# Fitting a minibinder to the strand edge and helical face of SulA

An exposed strand edge offers backbone hydrogen bonds only to a partner that lines up with it, while a surface mixing tryptophans with arginines calls for nonpolar packing without burying unpaired charge. This site on the cell division inhibitor SulA posed both problems to a 73-residue minibinder. All structures and binding effects described here were computed, not measured.

Target sequence: MRYNYPHASHELADNTLPHHDDSNLSNDDFASLMPRIQSLALRTKQWVTVIGGNRDAIQQLVNAGVSRARIRWVAGRDADQREWATEQALLAATSSVVLSFLGDFSSPRVAQRLKMASKVSATHSFIFHEQPSQSPLH

Starting binder: MTFTTLLTIMDADGNALAKVLEDENGNVYLEPNVDDPEELRKLLRFGSRFARAYQYEMELERREARSGGRRRR

At the start, M10 in the binder's first strand paired its backbone with SulA's W73, and D13 in the following loop formed a salt bridge with SulA's R68. The binder's helix laid F46, F50 and Y54 across a target surface running from W47 to W84. Each trial modified the best design so far, called the template. Mutations always refer to binder positions.

## Trial 1: I9A/D11I

The strand and loop mutations I9A/D11I were predicted to weaken binding greatly. Both original residues had only grazed SulA near W73, and the variant could not be placed reliably. Shrinking a nonpolar strand residue or removing a loop aspartate may have disturbed the binder's fold. The starting design remained the template.

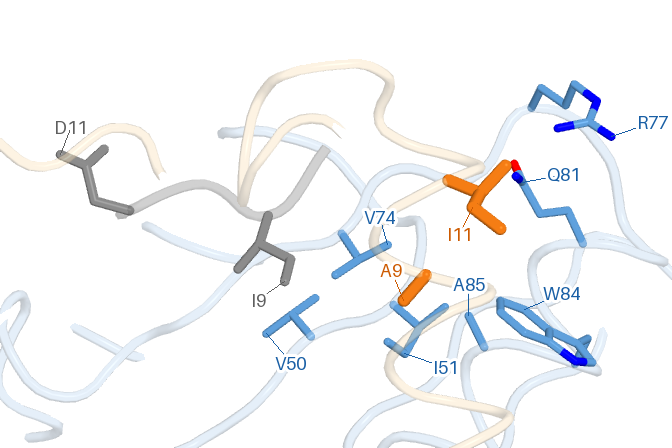
I9A/D11I laid onto the earlier pose, with old side chains in gray, new ones in orange, and SulA residues including V74, W84 and A85 in blue. In every panel, a dashed line is a polar contact in that particular model; the text goes by what most predictions agree on, which may be fewer bonds.

## Trial 2: K42Q

It seemed that K42Q, when placed in the template's helix, was inconsequential for predicted binding. Glutamine rested against SulA's W47 as lysine had, suggesting that this contact did not need a positive charge. The mutation was not kept.

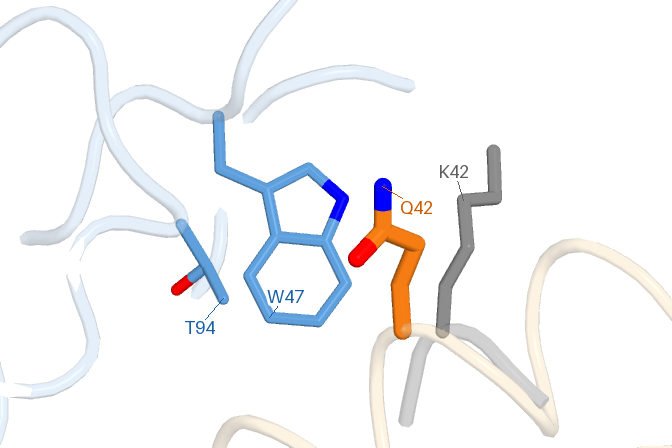
K42Q beside SulA's W47 and T94.

## Trial 3: T8F

The first strand was modified through T8F, and computed affinity fell. Both residues only brushed SulA's W73, V74 and A75, so the contacts did not explain the loss. The template retained threonine.

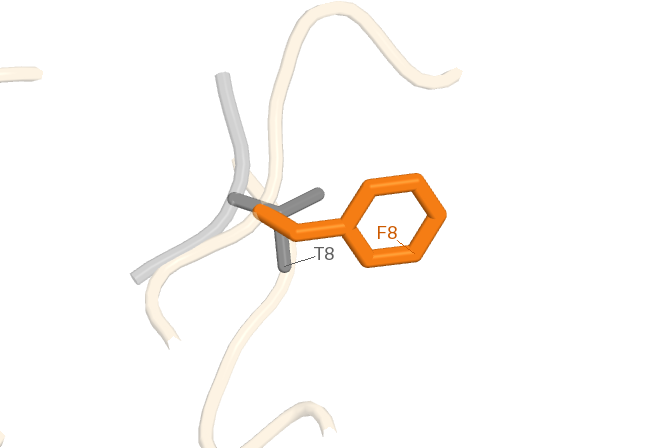
T8F, with no target residue close enough to be drawn.

## Trial 4: G14I/R49L

The loop and helix mutations G14I/R49L sharply weakened modelled binding and were discarded. No reliable complex emerged. The binder's R49 had hydrogen-bonded to SulA's Q88 and lain against its L91 and A92, and a leucine side chain cannot supply that bond. The binder's G14 had made little contact but may have allowed a turn that isoleucine would strain.

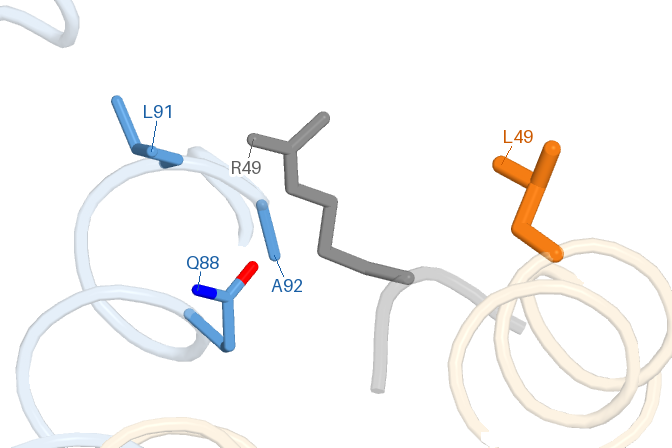
R49L laid onto the earlier pose, beside SulA's Q88, L91 and A92.

## Trial 5: E39W/E57F

Placed in the template's helix, E39W/E57F appeared unfavorable to predicted binding. The glutamates had formed salt bridges with SulA's R72 and R113, respectively. The new tryptophan merely leaned on R72, while the phenylalanine kept little of the earlier packing against SulA's W84. Lost charge pairing was a plausible cause, and the template stood.

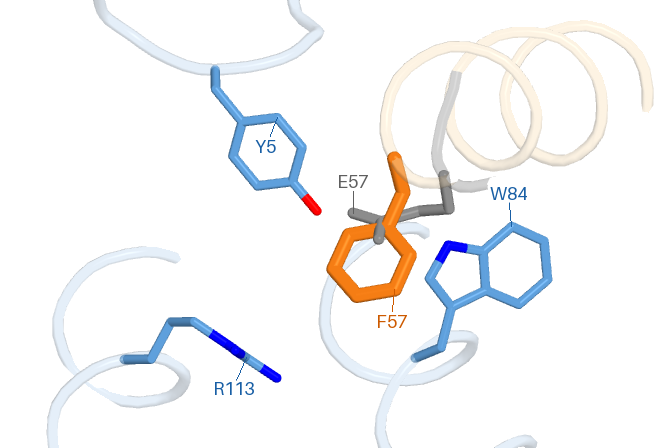
E57F beside SulA's Y5, W84 and R113.

## Trial 6: Q55M

With the helix modified through Q55M, predicted affinity rose. Neither residue made steady contact with the target. Elsewhere, the binder's K42 gained packing against SulA's T94, and the binder's F46 against SulA's V74 and Q88, suggesting an indirect effect on how the helix sat. This variant became the template.

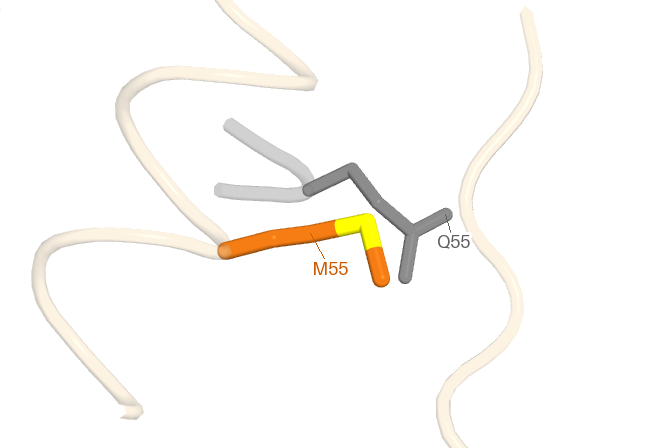
Q55M, with no target residue near enough to show.

## Trial 7: L43P/F46G

The helix mutations L43P/F46G weakened computed binding severely and were dropped. Leucine had touched SulA's W47, and phenylalanine its V74, Q88 and A89. Neither replacement held a contact, and the binder shifted. Proline and glycine both tend to destabilize helices, which probably compounded the loss of nonpolar surface.

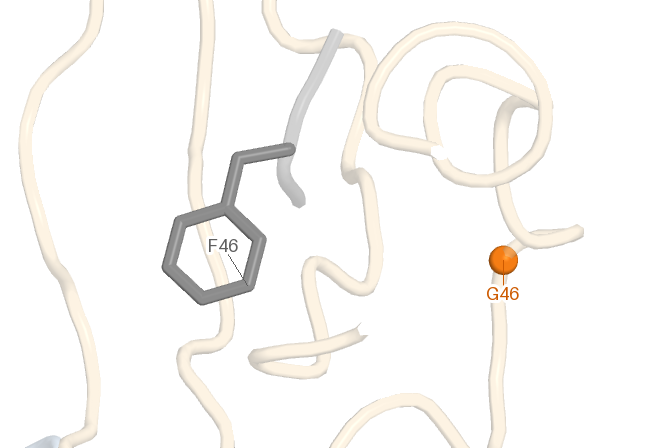
F46G, with the old binder laid onto the new pose and no target residue in drawing range.

## Trial 8: L6E/F46D

It seemed that L6E/F46D was unfavorable to modelled binding. In the first strand, position 6 traded a backbone hydrogen bond to SulA's Q81 for backbone pairing and a salt bridge with SulA's R77. In the helix, aspartate touched the target's W47 but gave up the ring's packing against V74, Q88 and A89. That loss may have outweighed the polar gains, and neither mutation was kept.

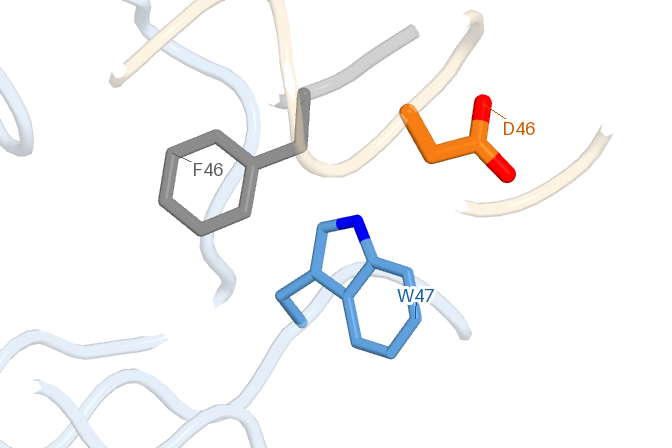
F46D beside SulA's W47, with the old binder laid onto the new pose.

## Trial 9: G47A/A53K

The helix was altered through G47A/A53K, and expected affinity rose. Position 47 had no steady target contact before or after, and position 53 lost its contact with SulA's Q88. Among other rearrangements, the binder's L6 gained backbone pairing with SulA's R77. Replacing glycine with alanine may have steadied the helix, although neither mutation was tested alone. Both joined Q55M in the template.

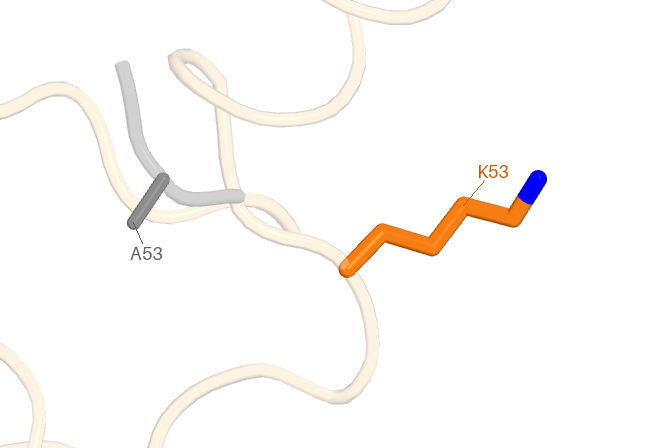
A53K, with the old binder laid onto the new pose and no target residue close enough to show.

## Trial 10: I9D/F46L

The strand and helix mutations I9D/F46L were predicted to weaken binding greatly. Aspartate formed a salt bridge with SulA's R72, which isoleucine had only grazed. Leucine, however, made only glancing contacts, whereas phenylalanine had pressed against the target's W47, T49, R72 and V74. The new charge pair apparently could not offset poorer packing, and the template was unchanged.

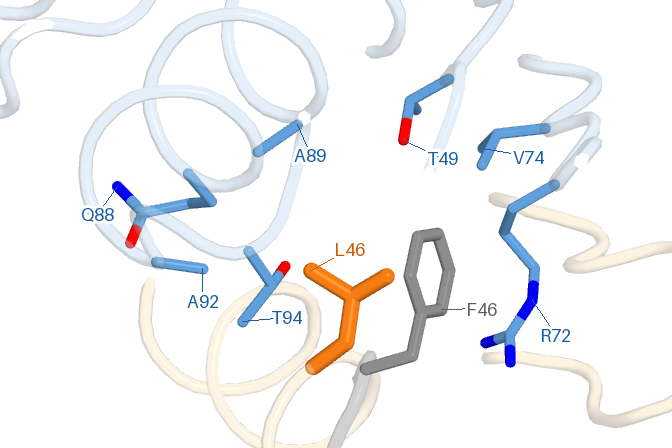
F46L among SulA residues including R72, V74, Q88 and A89.

## Trial 11: L7Y/A12G

In the template, L7Y/A12G appeared inconsequential for computed binding. The strand tyrosine kept much of leucine's packing and hydrogen-bonded to the backbone of SulA's Q81. The loop glycine exchanged packing against SulA's R68 and I71 for backbone hydrogen bonding to R68, while the binder's L6 lost its pairing with SulA's R77. Gains and losses may have cancelled, and the pair was not adopted.

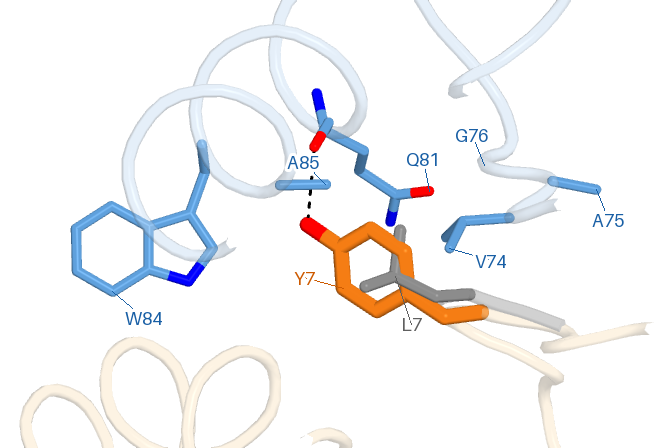
L7Y beside SulA residues including V74, G76, Q81 and A85.

## Trial 12: T8M

The first strand was modified through T8M, and predicted affinity held steady. Both residues paired with SulA's A75 through the backbone, an interaction that does not require a particular side chain. That could explain the tolerance of flexible methionine, though bulkier phenylalanine had fared worse in an earlier template. Threonine stayed.

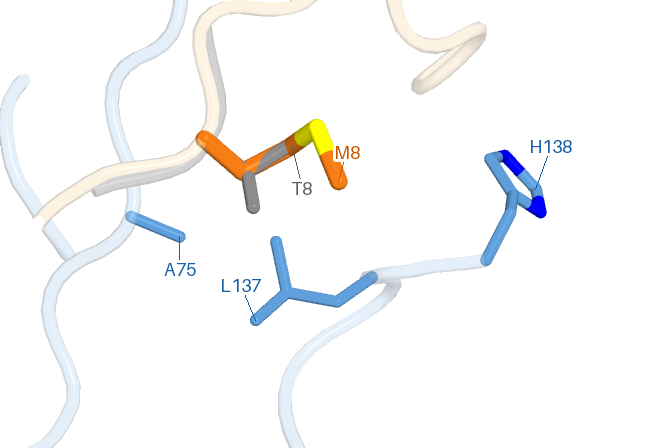
T8M beside SulA's A75, L137 and H138.

## Trial 13: F50M

The single helix mutation F50M greatly weakened modelled binding and was rejected. Phenylalanine had nestled against SulA's W84, A85 and Q88. Methionine lay against the target's V74, A85 and A89 and made a backbone hydrogen bond with W84, but the binder moved and its L6 lost the pairing with SulA's R77. A broad, rigid ring probably seated the helix in a way that a flexible chain could not.

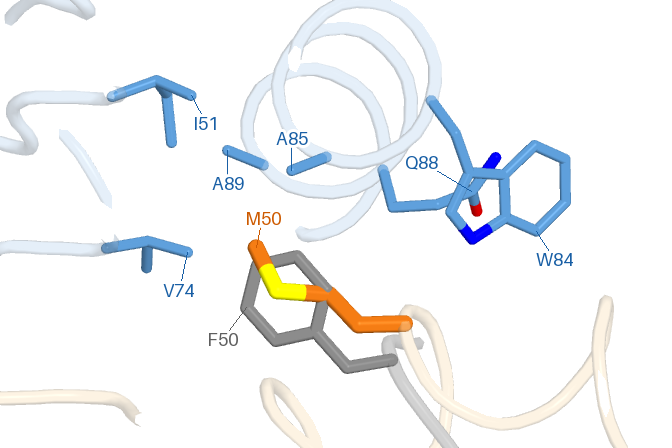
F50M among SulA residues including V74, W84, A85 and A89.

## Trial 14: A65R

It seemed that A65R, late in the template's helix, made little difference to predicted binding. Neither side chain engaged SulA steadily, consistent with a position outside the interface. Alanine was retained.

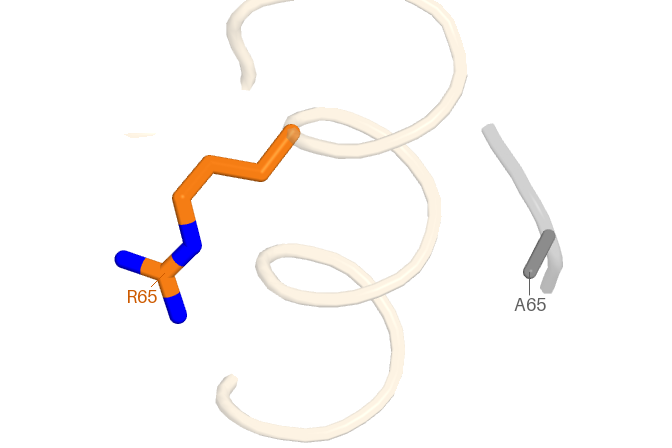
A65R, with the old binder laid onto the new pose and no target residue near enough to draw.

## Trial 15: D23A/M58R

With the binder modified through D23A/M58R, computed affinity rose. Neither position 23 in the second strand nor position 58 in the helix held a target contact before or after. Elsewhere, the binder's I9 gained packing against SulA's V74 and the binder's E39 regained its salt bridge with SulA's R72, although some contacts near the start of the first strand were lost. The benefit was presumably indirect and could not be assigned to either mutation. Both entered the template.

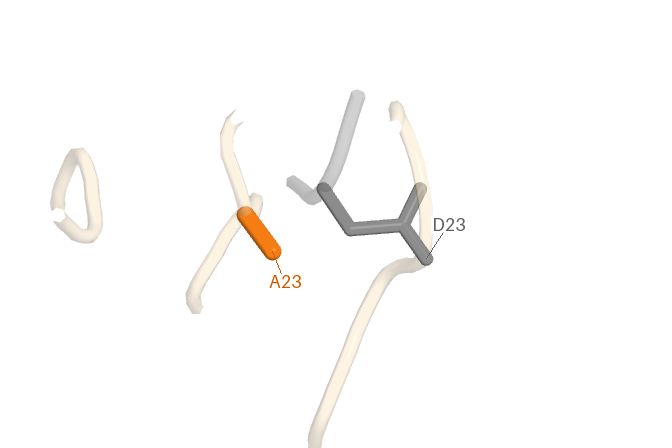
D23A, with no target residue within drawing range.

## Trial 16: A12Y/Y54L

The loop and helix mutations A12Y/Y54L weakened predicted binding and were not kept. Tyrosine extended alanine's contacts with SulA's R68 and I71 to I58 and V62, and leucine still touched the target's W84. However, the binder's T8 lost its backbone bond to SulA's A75, and the binder's D13 lost its salt bridge with SulA's R68. The added packing may have come at the expense of polar alignment.

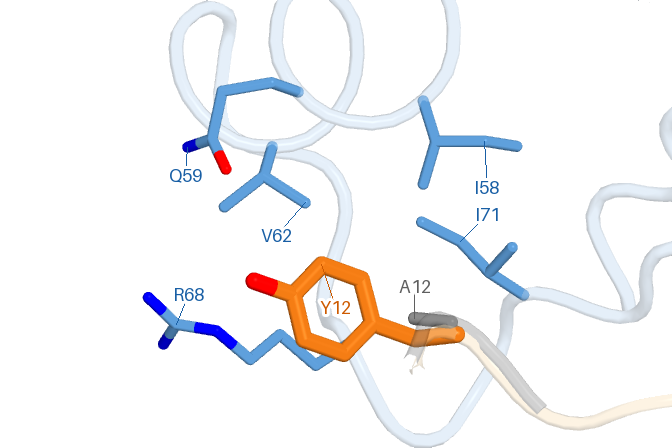
A12Y beside SulA's I58, Q59, V62, R68 and I71.

## Trial 17: T4I/G14I

Placed in the template, T4I/G14I appeared highly unfavorable to modelled binding. The strand threonine had rested against SulA's R77, but the variant gave no dependable pose to compare. G14I had now accompanied this result twice, casting suspicion on the loop mutation without isolating it. The template was retained.

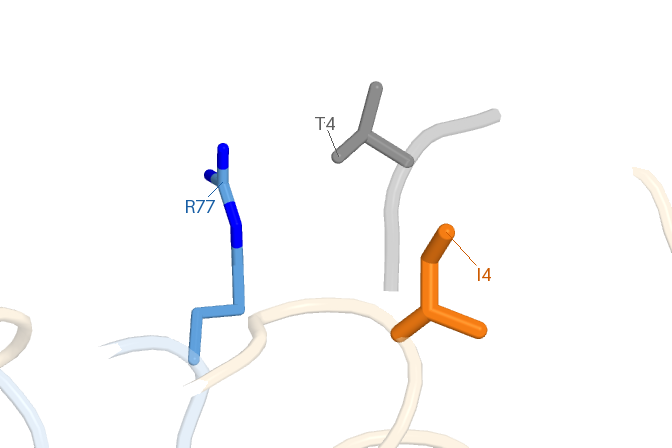
T4I laid onto the earlier pose, beside SulA's R77.

## Trial 18: M10I/L43R

The binder was modified through M10I/L43R, and expected affinity fell steeply. The strand methionine had both paired with and lain against SulA's W73, while the helix leucine had touched SulA's W47. Branching in the strand or charge at a nonpolar contact could have been responsible, but no trustworthy complex was available to inspect. Both mutations were discarded.

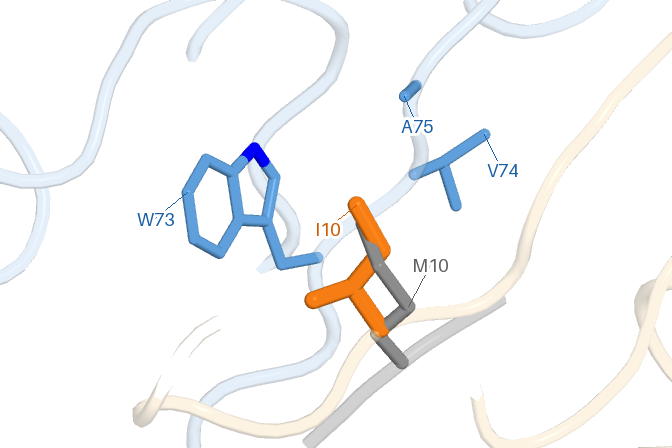
M10I beside SulA's W73, V74 and A75.

## The resulting design: D23A/G47A/A53K/Q55M/M58R

The template from trial 15 was the best overall, with a confidently modelled interface and far better predicted binding than the start.

Final binder: MTFTTLLTIMDADGNALAKVLEAENGNVYLEPNVDDPEELRKLLRFASRFARKYMYERELERREARSGGRRRR

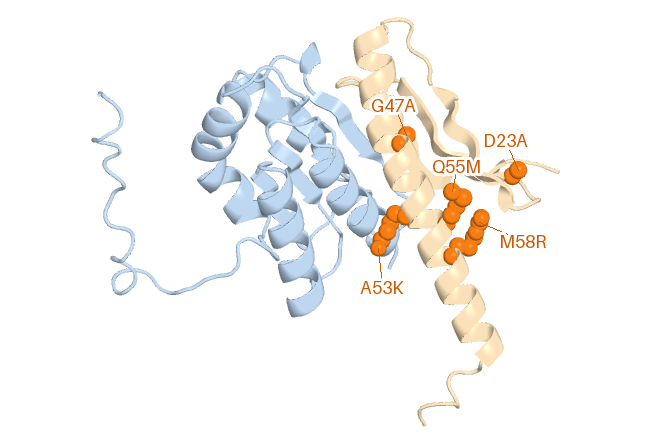
The final complex, with SulA in pale blue, the binder in pale orange and side chains that differ from the start as orange spheres.

## What SulA wants from a binder

The predictions favored a binder strand paired through the backbones of T8 and M10 with SulA's A75 and W73, with the binder's nonpolar L7 and I9 against SulA's V74. Acidic side chains at binder positions 13 and 39 met the target's R68 and R72, and the binder's R49 offered both a hydrogen bond and packing to SulA's Q88.

On the binder's helix, the models favored aromatic rings at positions 46, 50 and 54, facing the target helix that bears W84. The evidence was clearest for the binder's F50, since the other two were mutated only in pairs. The predicted gains came from mutations that made no steady target contact when introduced, although the binder's K53 ultimately lay against SulA's W84 and Q88, near the like charge of its R113.

The predictions disfavored phenylalanine at binder position 8 and, on the evidence of paired mutations, isoleucine in place of the loop glycine, proline or charge at position 43, small or acidic residues at positions 9 and 46, and aromatic replacements for the helix glutamates at 39 and 57. Overall, they favored preserving the paired strand and aromatic face while adjusting the residues around them.